# Side-chain replacements in a minibinder for a putative pre-16S rRNA nuclease

The target is a putative pre-16S rRNA nuclease from Bacteroidota.

Target sequence: MAKIIGIDYGTRRCGIAETDDLQIIASALTTVPTNEIFKFLDDYCAKNSVEAAVIGLPVRMSGELNEVEEDILKFIKKFSNKHPKIRIERINEAFTSKLAMQTMIQSGANKKKRREKGNLDKISATLILQQYLENQRNILRNERR

Starting binder: DEEEAFELFEFYARFVLPKNRALLTIIEAEGGLEEALRHLKNNVEFIIEVLEELGKDPSFSESFKELLKQYLELQKLVREYEEAQ

The two are predicted to dock like this:
């Protein structure tokens, strides 16, 4: 069975999540520096069968897209060129959960908790991926009536 | 807001708890699902690690303690299955 990966793309770091082989659970995988994201993904996709990559769509509180979205679109273009068989999916981050968590981490984190902040980056990617899995499950349920 | 982050993580951990349990049930029934077992073990360990760190806050709620207790019980079941292999 193929895996689905989740990516919380950031300007400095990317959080990465993966599903199990049955696509039931999204789990945290790692956090990588953004300038190393392609090396990580190339190695990962060489070792794993990947069906899709789910990437957050960052929305400001005003409803406008975050400036990081331009970087995300460039990433998606390059990633799709390198891995044309992997489907790209976007999850709208208009749900305040991810934004609230990121704001909290950034405003409350101190330097001695840097390792713990890396863990929370992975949680963000996990939430994005788990939301996607739940959305897919709800669509199938609604289609069955 | 620090309380929102705690609530958000608590929501995540509660949301995936039944999914983690379901995955263990499938692993126990099928056998030979080594990657799924690795994935489940790592997810449960990660959640426990974060819950324990958040639990150092003296405002740690009773429902938060109960959630951690449920994950610790699940981790025990995963280890027992793993040792039986």
């Amino acid at each position: 069975m193929a895996k689905i990966i989740g990516i919380d793309y950031g300007t400095r770091r990317c959080g990465i999540a993966e599903t199990d082989d049955l696509q039931i659970i999204a789990s945290a995988l790692t956090t990588v520096p953004t300038n190393e994201i392609f090396k990580f993904l190339d190695d990962y996709c060489a070792k794993n069968s990947v069906e899709a990559a789910v990437i957050g769509l960052p929305v400001r509180m005003s409803g406008e897209l975050n400036e990081v979205e331009e970087d995300i679109l460039k990433f998606i273009k390059k990633f799709s060129n390198k891995h044309p068989k992997i489907r790209i999916e976007r999850i709208n981050e208009a749900f305040t959960s991810k934004l609230a968590m990121q704001t909290m981490i950034q405003s409350g984190a101190n330097k001695k908790k840097r390792r713990e902040k890396g863990n929370l980056d992975k949680i963000s990617a996990t939430l994005i991926l788990q939301q996607y899995l739940e959305n897919q499950r709800n669509i199938l349920r609604n289609e069955r009536r | 807001d620090e309380e929102e982050a705690f609530e958000l993580f608590e929501f995540y951990a509660r949301f995936v708890l039944p999914k983690n349990r379901a995955l263990l049930t499938i692993i126990e029934a099928e056998g030979g699902l080594e990657e799924a077992l690795r994935h489940l073990k790592n997810n449960v360990e990660f959640i426990i690690e974060v819950l324990e760190e958040l639990g150092k806050d003296p405002s740690f709620s009773e429902s938060f303690k109960e959630l951690l207790k449920q994950y610790l019980e699940l981790q025990k079941l995963v280890r027992e299955y793993e040792e039986a292999q």

All structures and outcomes here are computed predictions, and none has been checked by experiment.

## 1. Leu68Ala

What does Leu68Ala do in the binder's third helix?

Result: The replacement is predicted to destabilize the complex. Leu68 has no lasting contact with the target, yet the alanine design cannot be placed reliably, so contacts offer no explanation. The leucine may support the binder's own fold. The starting design remains the parent.

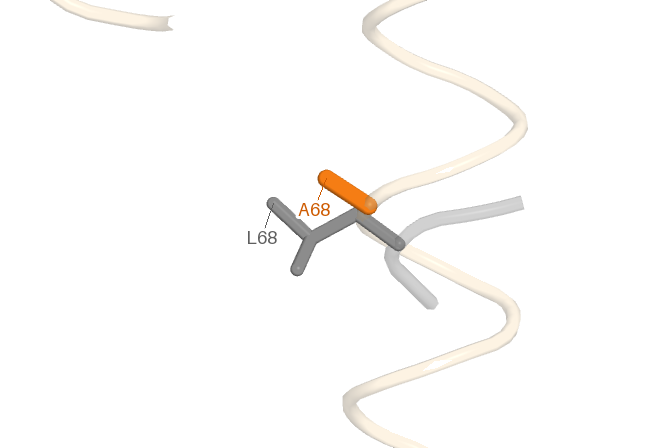
Leu68Ala is overlaid on the parent's pose, with the old side chain gray, the new one orange and no target residue near enough to appear in blue. Each close-up shows one of several predicted models, with close polar atoms joined by dashes; only those that persist from model to model count as bonds in the text.

## 2. His39Lys

How does His39Lys fare in the binder's second helix?

Result: The design scores below the parent and is dropped. His39 lies against target Glu18, Thr19, Asp20, Ile25 and Ser27, hydrogen bonding to Ser27 and the Ile25 backbone. With lysine, the binding mode becomes uncertain. Despite the nearby acids, a flexible cation seems a poor substitute for a flat ring.

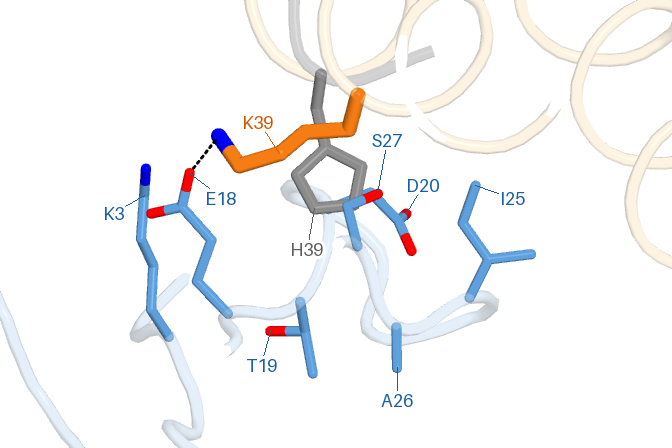
His39Lys is shown with target residues including Glu18, Asp20, Ile25 and Ser27.

## 3. Leu23Met

What follows from Leu23Met in the binder's first helix?

Result: The calculation finds little difference, and the parent stays. Leucine touches target Asp20, while methionine also reaches Leu22, Ile24 and Ile25. Those gains may be offset elsewhere, since binder Ile26 leaves target Leu22 and binder Glu49 loses its hydrogen bond to Asn119.

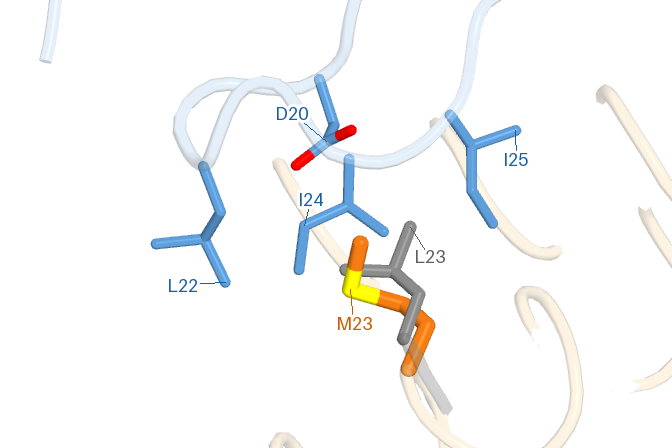
Leu23Met appears beside target Asp20, Leu22, Ile24 and Ile25.

## 4. Leu8Met

How does Leu8Met, earlier in the same helix, compare?

Result: It scores level with the parent and is not kept. The binder shifts, and position 8 trades target Ser97 for the hydrophobic Met101 and Leu120. Meanwhile, binder Val50 parts from target Ile123, and the Glu49 hydrogen bond to target Asn119 disappears. The changes appear to cancel.

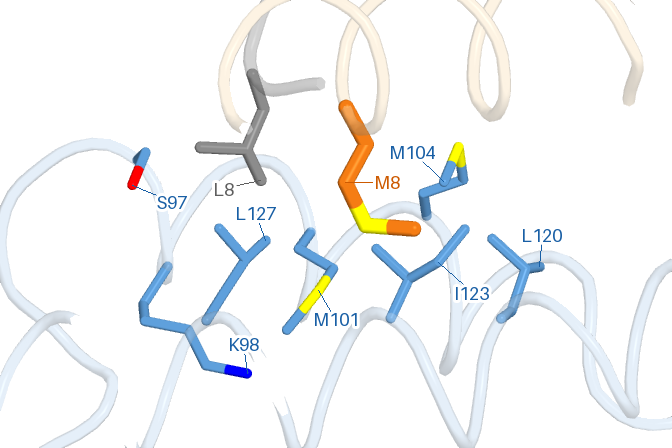
Leu8Met is shown among target residues including Ser97, Met101 and Leu120.

## 5. Leu23Arg/His39Asn/Phe46Gln

What happens with Leu23Arg/His39Asn/Phe46Gln?

Result: The combination is computed to be unfavorable and is discarded. In the parent, Leu23 meets target Asp20, His39 sits by Ser27, and Phe46 covers Ala28, Asn119 and Ile123. No dependable arrangement emerges for the new design. Losing two rings and a leucine plausibly removes useful packing, but the individual effects cannot be separated.

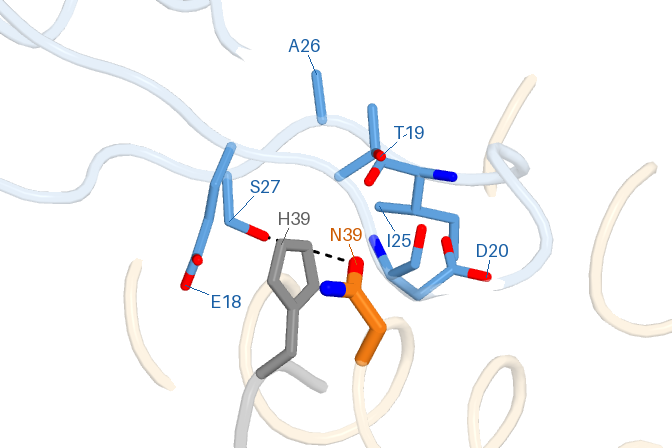
His39Asn is shown near target residues including Glu18, Asp20, Ile25 and Ser27.

## 6. Lys19Arg/Ala22Glu/Arg38Met

What is the effect of Lys19Arg/Ala22Glu/Arg38Met?

Result: These replacements are predicted to stabilize the complex, and the design becomes the parent. Arg19 keeps the lysine's salt bridge to target Glu134 but leaves Ile24 and Ile25, resting against the like-charged Arg137. Where Ala22 has no steady partner, Glu22 touches target Ile24 and forms a salt bridge with Arg137, perhaps easing that repulsion. Met38 gives up both the arginine's salt bridge to target Glu18 and its proximity to the positive Lys3.

The binder also moves, adding first-helix contacts with target Phe95, Leu120 and Ile123 while losing its hydrogen bonds to Ile25 and Asn119. No single replacement can take the credit.

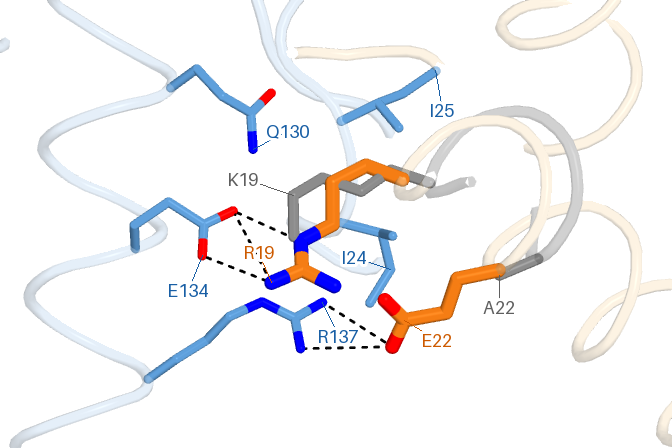
Lys19Arg and Ala22Glu appear with target residues including Ile24, Glu134 and Arg137.

## 7. Glu35Tyr/Asn43Ser/Phe46Gly

How does the second helix respond to Glu35Tyr/Asn43Ser/Phe46Gly?

Result: The calculation strongly disfavors this design, so the parent stands. Glu35 forms a salt bridge with target Lys3 beside Asp21, Asn43 touches Ser27, and Phe46 touches Ala28. After replacement, the binder has no well-defined position. Lost charge pairing, lost bulk and glycine's tendency to loosen helices could all contribute.

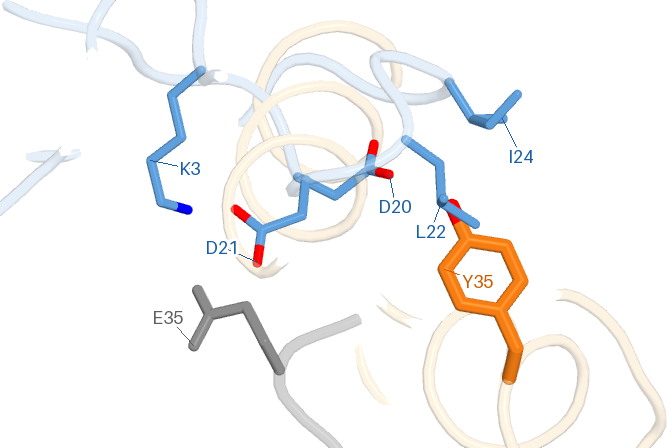
Glu35Tyr is overlaid on the parent's pose near target residues including Lys3 and Asp21.

## 8. Glu2Gln/Leu8Glu/Asn43Phe

What comes of Glu2Gln/Leu8Glu/Asn43Phe?

Result: The design scores far below the parent and is set aside. Glu2 only grazes target Lys112, whereas Leu8 rests on Leu127 and Asn43 on Ser27. The new complex cannot be modelled with confidence. A charge facing hydrophobic surface at position 8 and a bulky ring at 43 are both suspects, though neither is tested alone.

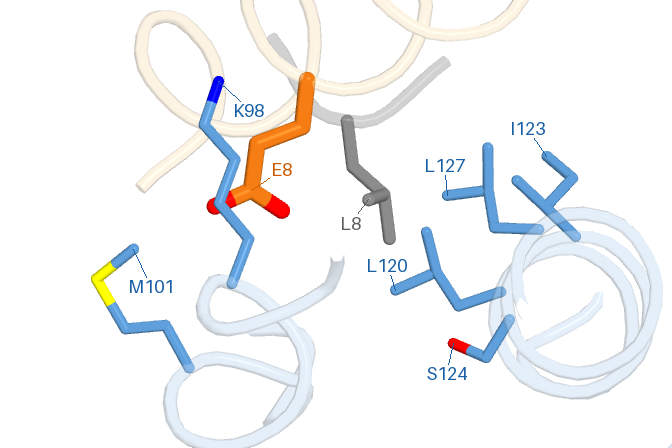
Leu8Glu is overlaid on the parent's pose near target residues including Met101, Ile123 and Leu127.

## 9. Phe46Leu

What does Phe46Leu do by itself?

Result: It is predicted to destabilize the complex greatly and is not kept. Phe46 lies against target Ala28, and with leucine the docking becomes uncertain. Hydrophobic character alone seems insufficient: the broad ring may be needed to fill the space over this small target residue.

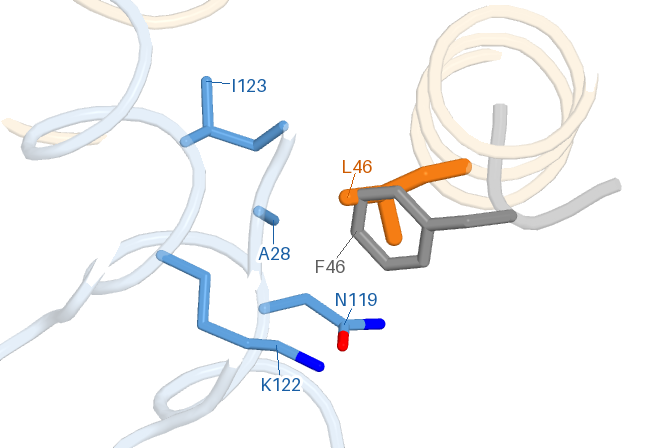
Phe46Leu is shown with target Ala28, Asn119, Lys122 and Ile123.

## 10. Phe46Lys

How does Phe46Lys fare at the same position?

Result: This replacement is computed to be highly unfavorable, leaving the parent unchanged. The ring's contact with target Ala28 gives way to an unresolved binding mode. Nearby target Lys122 might repel lysine, but neutral leucine also fares badly, so loss of the ring is the simpler inference.

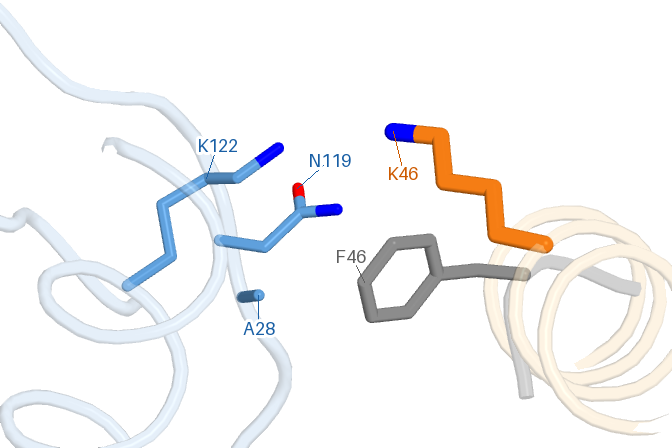
Phe46Lys is overlaid on the parent's pose beside target Ala28, Asn119 and Lys122.

## 11. Phe15Ile

What happens with Phe15Ile in the first helix?

Result: The calculation favors it, and it is carried forward. Phenylalanine touches target Phe95, Gln130 and Glu134, while isoleucine retains only Gln130. The binder shifts: its Tyr12 hydrogen bonds to the target's Ala26 backbone, Val16 moves from target Gln130 to Ile25, Arg19 reaches Ile24, and Phe11 leaves Phe95. The smaller side chain may let the helix settle more comfortably.

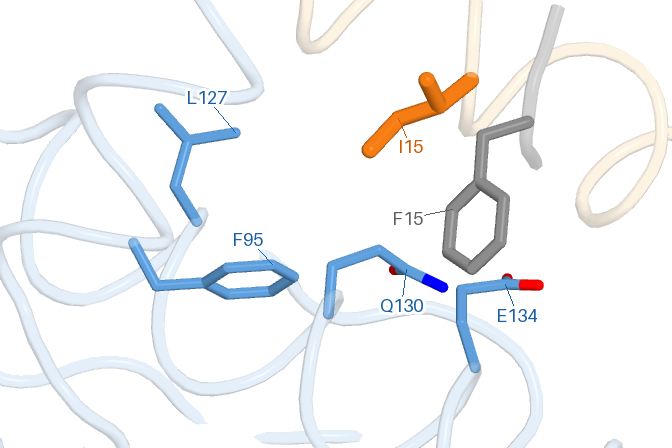
Phe15Ile appears with target Phe95, Leu127, Gln130 and Glu134.

## 12. Leu23Phe

What is the effect of Leu23Phe?

Result: The design falls far below the parent in the calculation and is dropped. Leu23 now nestles against target Asp20, Leu22, Ile24 and Ile25, but phenylalanine leaves no trustworthy placement. Since flexible methionine is tolerated in an earlier parent, the rigid ring probably fits this loop poorly.

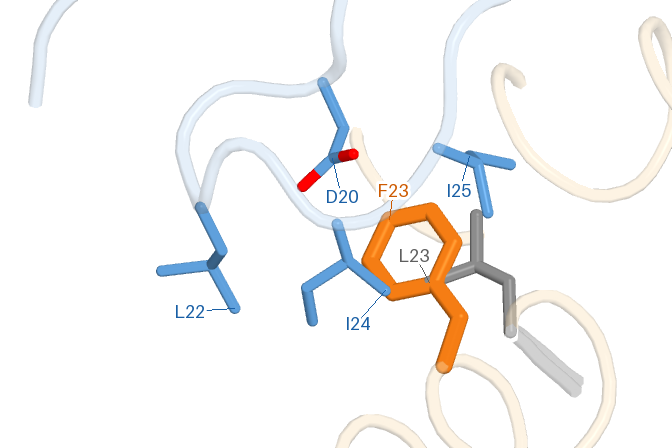
Leu23Phe is shown against target Asp20, Leu22, Ile24 and Ile25.

## 13. Phe6Asp

How does Phe6Asp, near the binder's N-terminus, compare?

Result: It scores above the parent and takes its place. Phe6 touches target Lys113, whereas aspartate has no persistent partner. As the binder repositions, Phe11 gains target Gln130, Arg19 presses against Glu134, and Phe46 regains Ala28. Binder Phe9 loses target Ile123, and Tyr12 loses Thr126 and its bond to Ala26. The benefit seems indirect, perhaps from releasing a contact that holds the helix in a less suitable position.

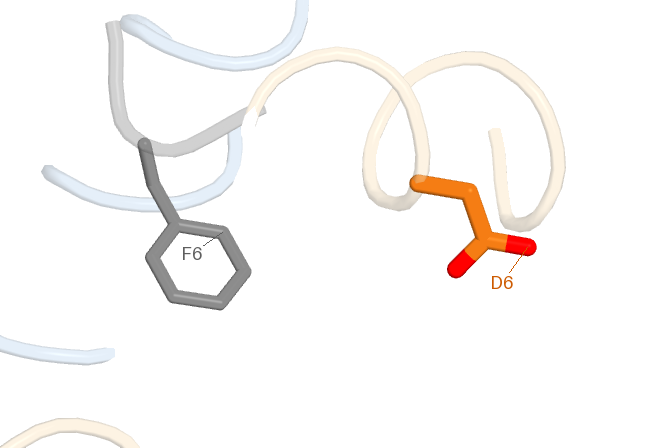
Phe6Asp is shown with the old binder overlaid on the new pose and no target residue close enough to draw.

## 14. His39Phe

What follows from His39Phe?

Result: The replacement is disfavored by the calculation, and the parent stays. Histidine touches target Glu18 and Asp20 and hydrogen bonds to Ser27. Phenylalanine spreads over those residues plus Thr19 and Ile25, but cannot make the hydrogen bond. Binder Glu22 and Ile26 gain target Ile24, while binder Glu35 loses its salt bridge to Lys3. The lost polar interactions may outweigh the extra packing.

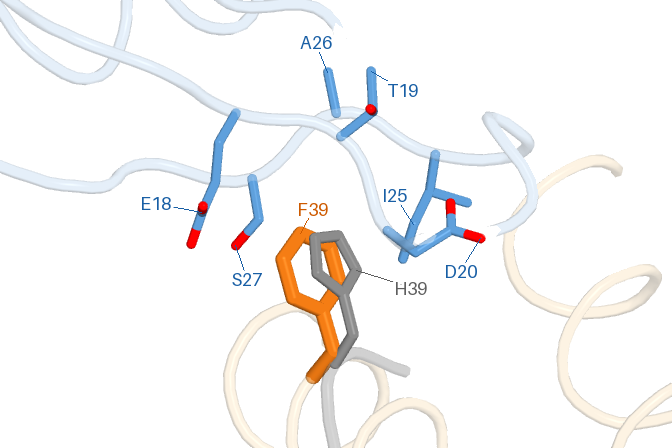
His39Phe appears with target residues including Glu18, Thr19, Asp20, Ile25 and Ser27.

## 15. Glu22Asp/Leu40Trp/Lys56Glu

What does Glu22Asp/Leu40Trp/Lys56Glu do?

Result: The set is predicted to destabilize the complex severely and is discarded. Glu22 pairs with target Arg137, Leu40 brushes Ile25, and Lys56 sits near the like-charged Lys112. The new design finds no reliable orientation, although Glu56 should suit Lys112. Aspartate may be too short for the salt bridge, or tryptophan too large for its site.

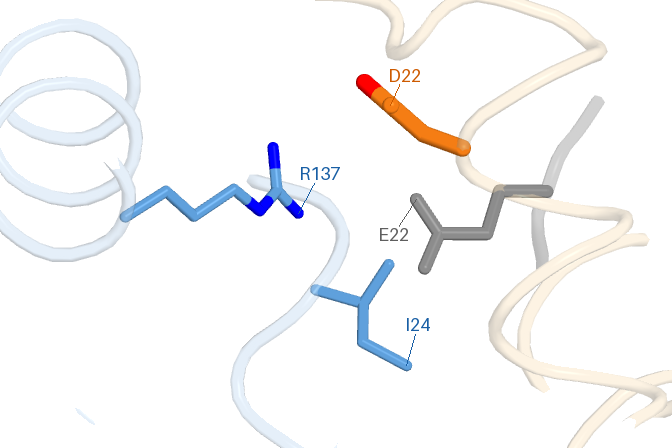
Glu22Asp is shown beside target Ile24 and Arg137.

## 16. Asn42Lys

How does Asn42Lys fare in the second helix?

Result: The computed outcome is essentially unchanged, and the parent is retained. Neither side chain engages the target consistently, which probably explains why the added charge matters so little.

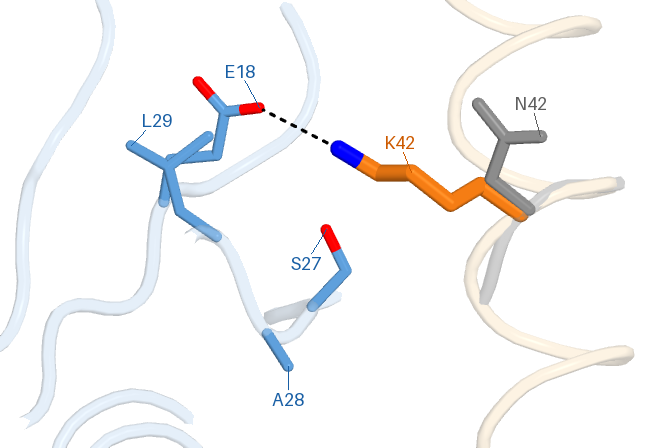
Asn42Lys is shown with target Glu18, Ser27, Ala28 and Leu29.

## 17. Tyr12Phe/His39Phe

What happens with Tyr12Phe/His39Phe?

Result: The pair is computed to be favorable and is kept. Tyr12 only skims target Ile123, whereas Phe12, lacking the hydroxyl, settles on the hydrophobic Met101. Binder Glu4 gains target Ala100, Thr103 and Met104. Phe39 again trades the Ser27 hydrogen bond for broader packing, and binder Glu35 again loses target Lys3.

His39Phe alone scores below this same parent, so adding Tyr12Phe makes the difference. Whether Tyr12Phe would do as well alone is untested.

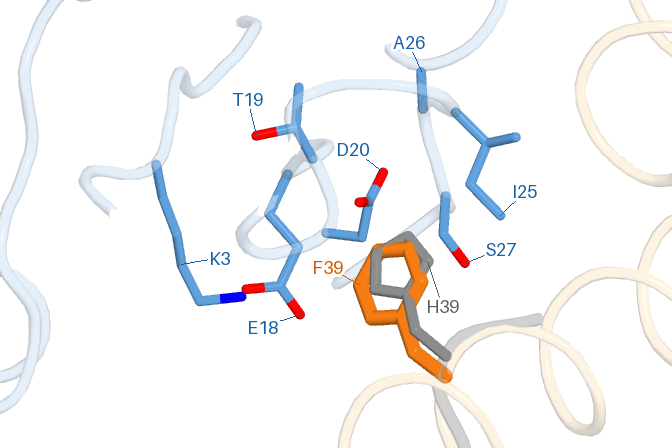
His39Phe is shown in the double replacement with target residues including Glu18, Asp20, Ile25 and Ser27.

## The final design

Design 17 is the best overall, scoring far above the start with a confidently predicted interface. It carries Phe6Asp/Tyr12Phe/Phe15Ile/Lys19Arg/Ala22Glu/Arg38Met/His39Phe.

Final binder: DEEEADELFEFFARIVLPRNRELLTIIEAEGGLEEALMFLKNNVEFIIEVLEELGKDPSFSESFKELLKQYLELQKLVREYEEAQ

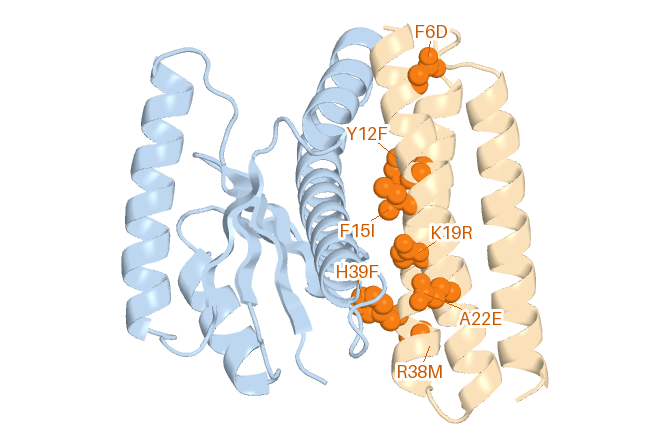
The final complex shows the target in pale blue, the binder in pale orange and side chains that differ from the start as orange spheres.

## What this target wants

The predictions favor hydrophobic side chains against the target's helices. Binder Leu8, Phe12, Val50, Leu54 and Phe60 together cover target Met101 and Met104, while Phe11 reaches Leu127. Position 46, over target Ala28 and Ile123, prefers phenylalanine to leucine or lysine.

At the target loop carrying Asp20, Ile24 and Ile25, binder position 23 accepts leucine or methionine. Position 39 appears to need a ring: histidine, or phenylalanine when accompanied by Phe12. Beside it, binder Asn43 hydrogen bonds to target Ser27.

Near target Glu134 and Arg137, the favored designs place complementary charges, Arg19 and Glu22, although these are only introduced together with Met38. Isoleucine is favored over phenylalanine at binder position 15, and aspartate over phenylalanine at 6.

The calculations argue against removing the ring at 46, adding one at 23, placing lysine at 39 or trimming Leu68 to alanine, even though it lies away from the interface.